Client: An arginine stands out on a loop of this site, beside an aspartate. The target is a STAS domain-containing protein from unclassified Bdellovibrionales: MNDSEKLTYFIAEKNNIVVISLIGPLLRGNAHVLEACMDEISRRHVRFVIVNFRDVPNTMDRTVIPALARLQRLIRSKPAVLRMSSIHPELRRTLETQGILRPEELANNLSDALKSLVVDANAA

My starting design is a 68-residue minibinder with two helices: SSLPEIIKEIVEELAYQQSKRLKKLIKQIEDDDFDDEDKEKLLEKIVKAVENFAEDFSDILSKLFKLQ

Folding the sequences together gives this model.
């Protein structure tokens, strides 16, 4: 698989707030990367998780959706808030038709997702 | 830590992790095994990574740290 077809990620974590930055396309050969990400997150205490899609192009192989859905379910099973930020409109429409997006978990960009920490803290 | 301080800390960690990613990409340019086409594609990837991070970071600074 050439570099343009590779999916990678990095995690920035402080005070149980986690930003997962996905980088690259959601293609059939890349589902194992989401599994590795799930494995890394499963071992963490988290209160707030942002999955940032800014570096994920709008192309997607539907065979990756089960792995993405498992990542979402893993995060939702924790006492944590999930946000998904910066999803390209075409990719967002595809994910919507697959029924795996929750409107309350979407943020237009990373800053809006982080801002929701402030709003949630004030509401509590 | 206060909530604004926590946000500062996560933003600093984001910058650190992005810096590590960029260092890896730049090191790949130095690899003599890449032909010119592969190096051009890698440079485009680096430029895109910088542009995307700058947009996220600019939004964070303007919206979350521009205290009024």
């Amino acid at each position: 698989m050439n570099d343009s077809e590779k999916l990678t990620y990095f995690i920035a974590e402080k005070n149980n707030i986690v930003v997962i930055s996905l980088i690259g396309p959601l293609l059939r050969g890349n589902a194992h990367v989401l599994e590795a990400c799930m494995d890394e997150i499963s071992r963490r205490h988290v209160r707030f998780v942002i999955v940032n899609f800014r570096d994920v192009p709008n192309t997607m192989d539907r065979t990756v959706i089960p792995a993405l859905a498992r990542l979402q379910r893993l995060i939702r099973s924790k006492p944590a808030v999930l946000r998904m930020s910066s999803i390209h409109p075409e990719l967002r429409r595809t994910l919507e038709t697959q029924g795996i997006l929750r409107p309350e978990e979407l943020a237009n960009n990373l800053s809006d997702a982080l801002k929701s920490l402030v709003v949630d803290a004030n509401a509590a | 830590s206060s909530l604004p301080e926590i946000i500062k800390e996560i933003v600093e960690e984001l910058a650190y992790q992005q810096s590590k990613r960029l260092k890896k990409l730049i090191k790949q340019i130095e690899d003599d095994d890449f032909d010119d086409e592969d190096k051009e594609k890698l440079l485009e990837k680096i430029v895109k990574a910088v542009e995307n991070f700058a947009e996220d970071f600019s939004d964070i600074l303007s919206k979350l740290f521009k205290l009024q």

Consultant: That is target Arg54, which faces the binder's second helix. Every structure and change in binding here is computed, with no measurement to confirm it.

Client: Do binder replacements Leu3 to Phe and Glu9 to Ile improve binding, or are they a liability?

Consultant: They are a severe predicted liability. Leu3 rests on target Leu117, Val118 and Ala121, while Glu9 touches target Lys14 and hydrogen-bonds to Asn15. The candidate has no reliable placement, so its contacts cannot explain the loss.

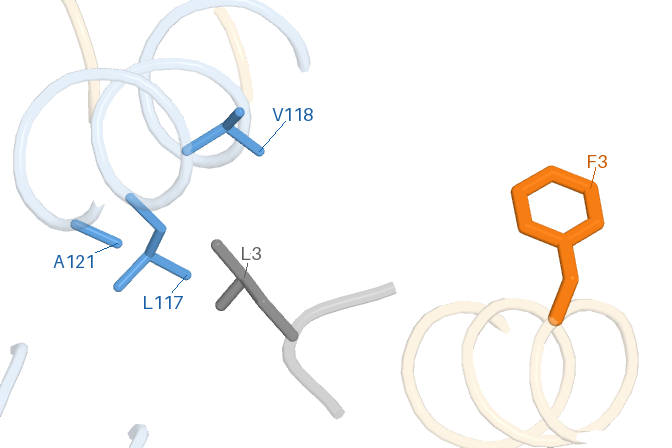
Leu3 to Phe, overlaid on the earlier pose by target Leu117, Val118 and Ala121, with the old side chain gray, the new orange and the target blue. Each close-up shows one of several predicted models, with close polar atoms joined by dashes; the text goes by what most predictions agree on, which may be fewer bonds.

Client: Is the candidate with Ile6 to Trp and Ile60 to Gln worse at binding than the running best?

Consultant: Yes, far worse in prediction, with an uncertain pose. Ile6 lies against target Asn15 and Ile17, and Ile60 against target Leu110, Ser111 and Leu114. Added bulk at the first or polarity at the second might spoil the fit.

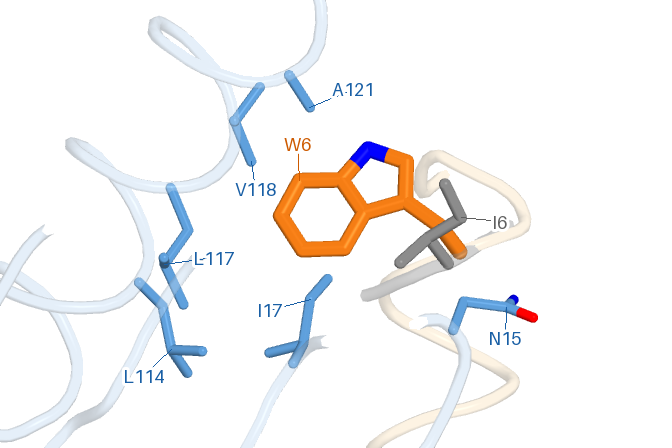
Ile6 to Trp, near target Asn15, Ile17 and Leu117.

Client: Tighter or looser after Ile10 to Glu and Leu14 to Arg?

Consultant: Much looser, as modelled, and no dependable pose emerges. Both original residues cover Ala12 and Val19 on the target's strands, where burying charges is probably costly.

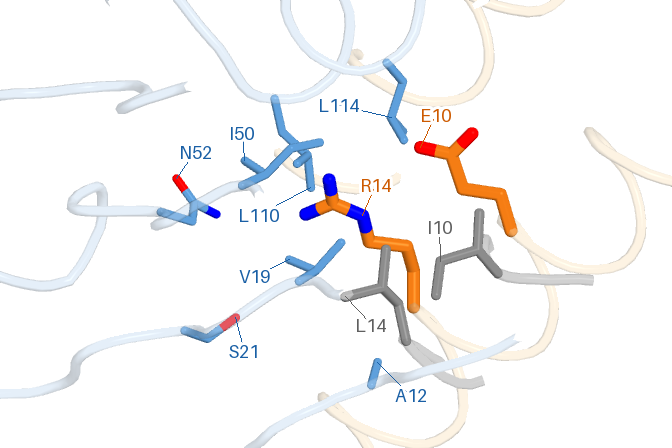
Ile10 to Glu and Leu14 to Arg, overlaid on the earlier pose near target Ala12 and Val19.

Client: Any binding benefit from Glu9 to Arg and Glu55 to Val?

Consultant: None; predicted binding falls sharply and the placement is unclear. Arginine would bring a positive charge toward target Lys14, and valine cannot keep Glu55's salt bridge to target Arg54. Either could matter.

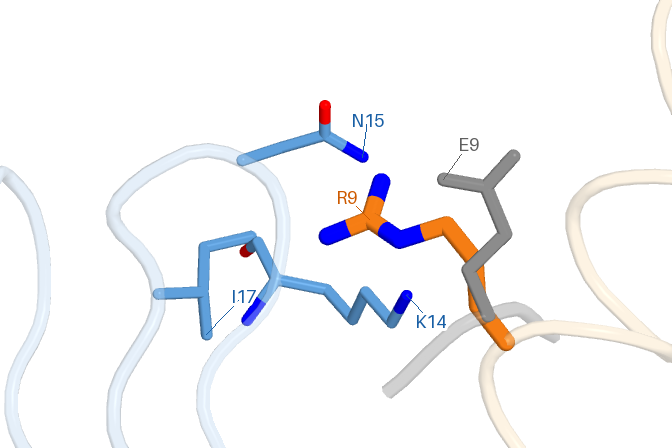
Glu9 to Arg, overlaid on the earlier pose beside target Lys14 and Asn15.

Client: Would Leu3 to Phe and Asn52 to Ser leave the binder binding any differently?

Consultant: No, essentially no differently in the model. Of leucine's three partners, phenylalanine keeps only target Ala121, while serine preserves the hydrogen bond to target Asp55. So Phe3 can be tolerated. The starting design remains the running best.

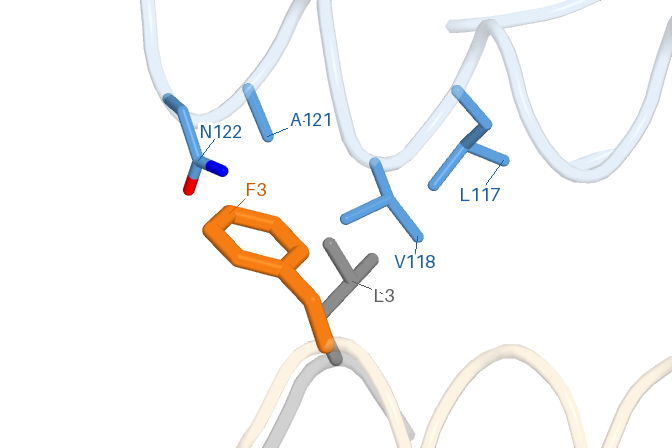
Leu3 to Phe, beside target Leu117, Val118 and Ala121.

Client: Do Asn52 to Gly and Glu55 to Asp help or hurt?

Consultant: They are predicted to hurt badly. Glycine trades the hydrogen bond to target Asp55 for a backbone one to Arg54. The shorter aspartate loses the bridge to that arginine, suggesting that reach matters as well as charge. Binder Arg21 also loses its bridge to target Asp55.

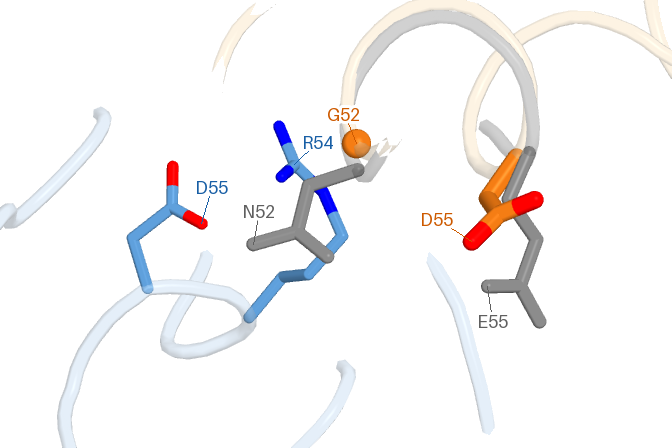
Asn52 to Gly and Glu55 to Asp, facing target Arg54 and Asp55.

Client: Is the candidate with Glu13 to Leu and Asn52 to Asp a worse binder?

Consultant: Yes, computed binding is worse. Leu13 keeps target Ala12 but lets go of Lys14. Asp52 puts a negative charge near target Asp55, where asparagine makes a hydrogen bond, so repulsion is plausible.

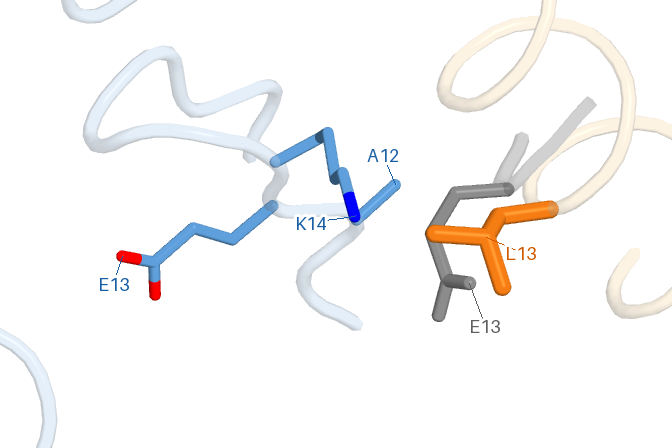
Glu13 to Leu, beside target Ala12, Glu13 and Lys14.

Client: Tighter or looser after Ala49 to Leu and Lys63 to Leu?

Consultant: Tighter, by prediction. Leu49 reaches target Asp55, where alanine makes no lasting contact. Position 63 gives up target Ser111 and a salt bridge to Asp112 to lie against Leu114 and Lys115, and binder Leu67 meets target Val118. The extra packing probably outweighs the lost bridge, though neither replacement can claim sole credit. Both carry forward in the new running best.

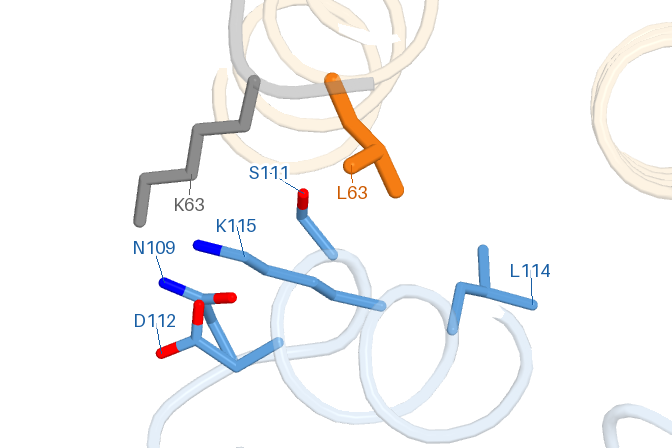
Lys63 to Leu, near target Asp112, Leu114 and Lys115.

Client: Any benefit from Arg21 to Tyr and Lys45 to Tyr?

Consultant: Yes, a predicted benefit. Position 21 shifts from target Phe10 to Thr8 while keeping Ile23. Tyr45 settles on target Ser4, whereas lysine only grazes Asp3. Binder Leu25 and Gln28 now engage target Asp3, and binder Gln17 hydrogen-bonds to the backbone of target Ile11. The broad rings seem to extend the interface toward the target's N-terminus. Both join the running best.

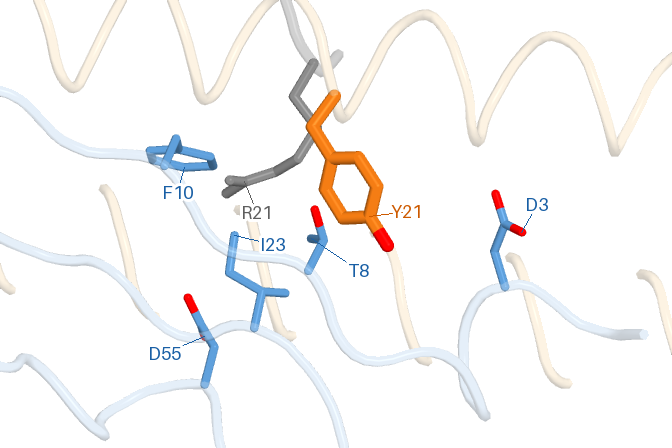
Arg21 to Tyr, near target Thr8, Phe10 and Ile23.

Client: Would Ile29 to Leu and Ile60 to Val change the binding?

Consultant: Not appreciably, as computed. Position 29 has no stable contact either way, and valine, one carbon smaller, still meets target Leu110, Ser111 and Leu114.

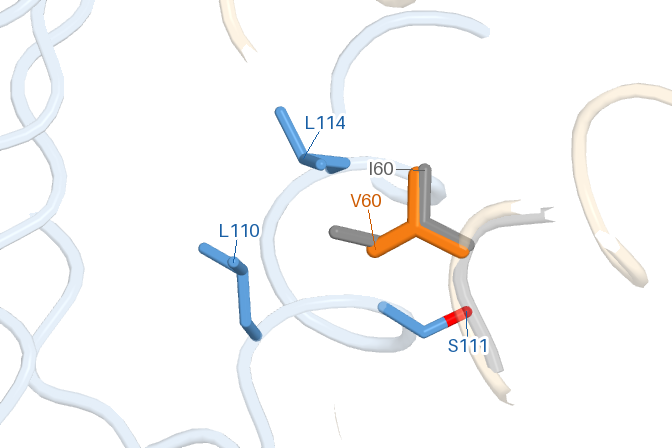
Ile60 to Val, against target Leu110, Ser111 and Leu114.

Client: Are Asp38 to Arg and Ile60 to Val an improvement or a liability?

Consultant: Neither; the prediction is neutral. Position 38 only brushes the target's N-terminus with either charge, and valine keeps isoleucine's partners.

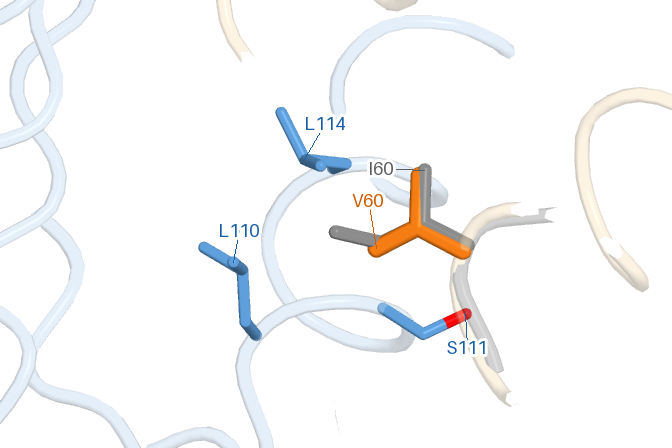
Ile60 to Val, with target Leu110, Ser111 and Leu114.

Client: Does the candidate with Glu9 to Asp and Leu25 to Ile bind worse?

Consultant: No, they're comparable in the model. Aspartate loses the running best's salt bridge to target Lys14, and Ile25 leaves target Asp3. Those contacts look dispensable, or are offset as binder Ile10 gains target Ala12 and Glu13.

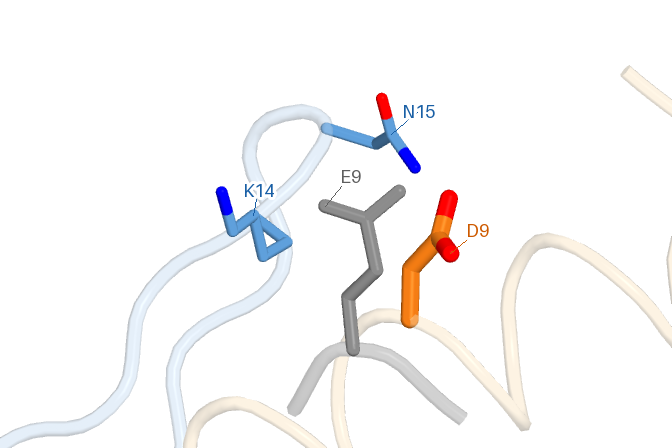
Glu9 to Asp, near target Lys14 and Asn15.

Client: Tighter or looser after Gln18 to Ile and Ile60 to Val?

Consultant: Neither, really, by prediction. Ile18 packs against target Phe10, which glutamine hardly reaches, but binder Tyr21 loses target Ile23 while gaining Phe10. Val60 again holds the same contacts.

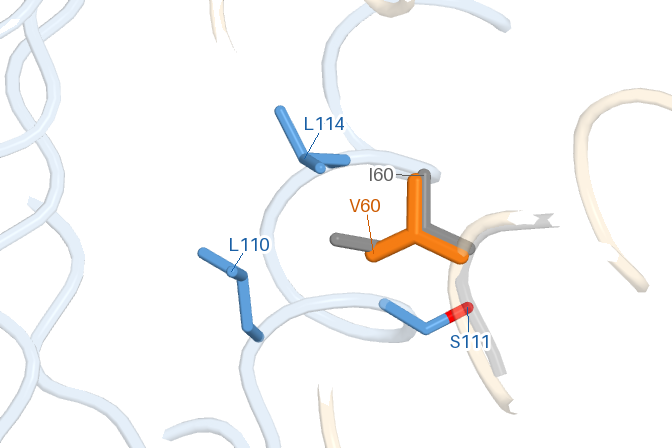
Ile60 to Val, beside target Leu110, Ser111 and Leu114.

Client: Any benefit from Leu25 to Tyr and Tyr45 to Leu?

Consultant: No predicted benefit, no harm. Tyr25 only skims target Asp3 and Thr8, and Leu45 loses target Ser4. That hints that Tyr21 matters more than Tyr45, although no candidate isolates it.

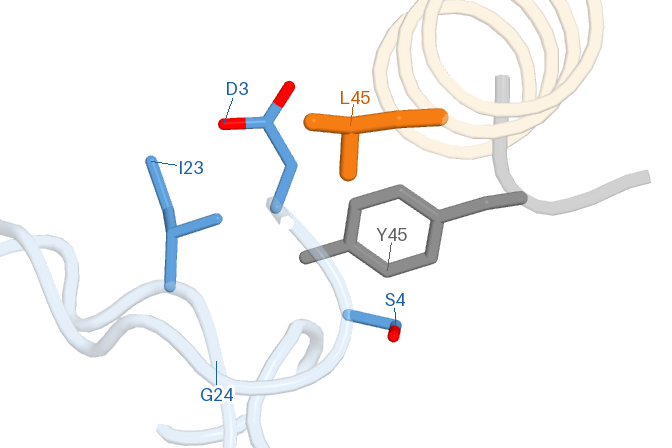
Tyr45 to Leu, near target Asp3 and Ser4.

Client: Would Tyr21 to Met and Asp56 to Asn bind differently from the running best?

Consultant: Yes, far more weakly, the model says. Met21 keeps target Ile23 and swaps Thr8 for Phe10. Uncharged Asn56 keeps target Leu110 but loses both the salt bridge to Arg54 and the hydrogen bond to the target's Asn52. I suspect that polar loss, though the missing ring may contribute.

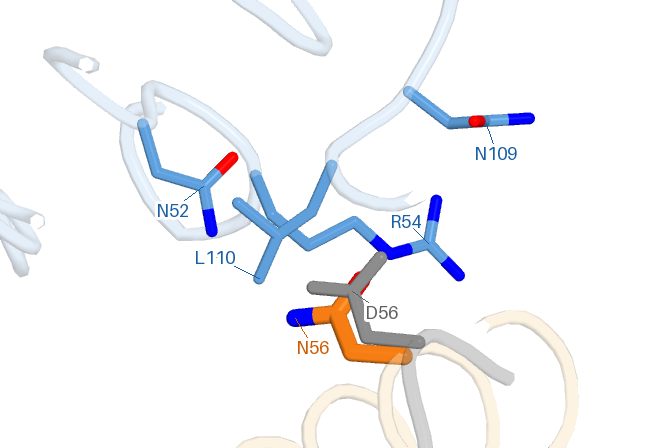
Asp56 to Asn, near target Asn52, Arg54 and Leu110.

Client: Do Ser1 to Thr and Leu63 to Thr help or hurt?

Consultant: Neither, as predicted. Position 1 goes from faint contact to nothing steady. Thr63 leaves target Leu114 but keeps Lys115 and hydrogen-bonds to Ser111, perhaps an even trade.

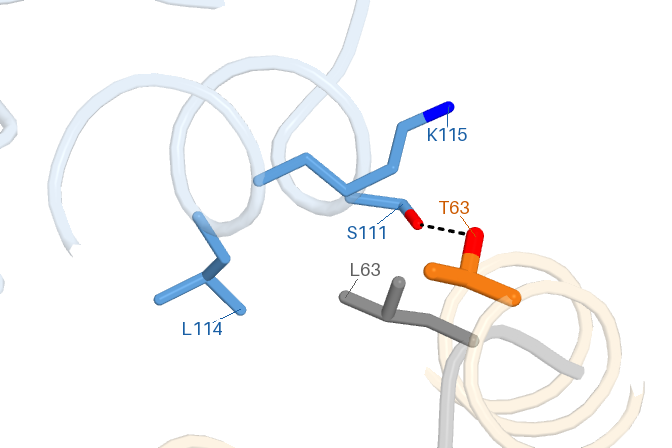
Leu63 to Thr, by target Ser111, Leu114 and Lys115.

Client: Is the candidate with Leu3 to Phe and Asn52 to Leu worse?

Consultant: Yes, modelled binding is worse. Phe3 loses hold of target Leu117 and Val118. Leu52 touches target Arg54 and Asp55 but cannot keep the hydrogen bond. Since Phe3 is tolerated alongside Ser52, that bond is a likely factor, though the running best differs between the two comparisons.

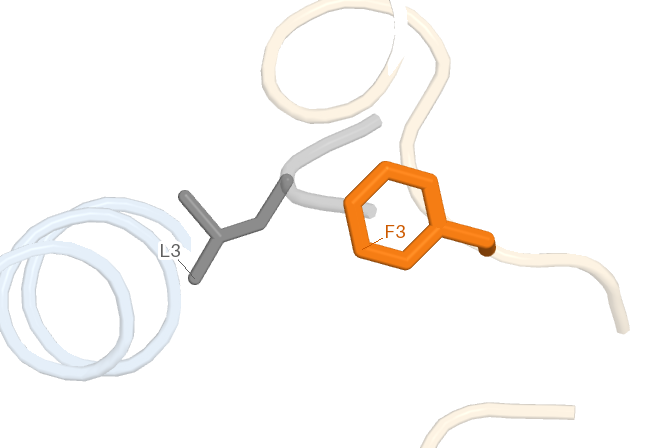
Leu3 to Phe, with the old binder overlaid on the new pose and no target residue close enough to draw.

Client: Which design comes out best overall?

Consultant: The one carrying Arg21 to Tyr, Lys45 to Tyr, Ala49 to Leu and Lys63 to Leu. It is predicted to bind far better than the start, with a confident interface: SSLPEIIKEIVEELAYQQSKYLKKLIKQIEDDDFDDEDKEKLLEYIVKLVENFAEDFSDILSLLFKLQ

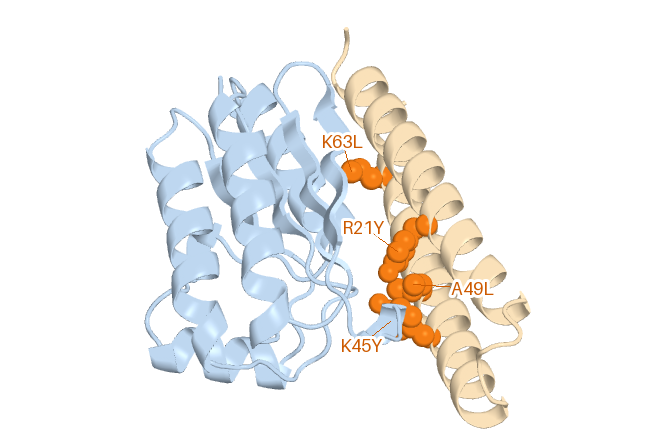
The final complex, with the target pale blue, the binder pale orange and the replaced side chains as orange spheres.

Client: What does this target want from a binder?

Consultant: The predictions favor aliphatic side chains at binder positions 6, 10 and 14, over the target's strands around Ile17 and Val19, and isoleucine or valine at 60, against target Leu110 and Leu114. At the target's Arg54 and Asp55 loop, they favor binder Glu55 and Asp56 for salt bridges and a neutral hydrogen-bonding residue, asparagine or serine, at 52. Tyr21 and Leu49 extend the packing, while positions 45 and 63 allow more choice.

As the replacements come in pairs, individual effects remain inferences. Still, the predictions argue against charges on the hydrophobic face, tryptophan at 6 with glutamine at 60, an acid or nonpolar residue at 52, and shortening or neutralizing the acids that hold target Arg54.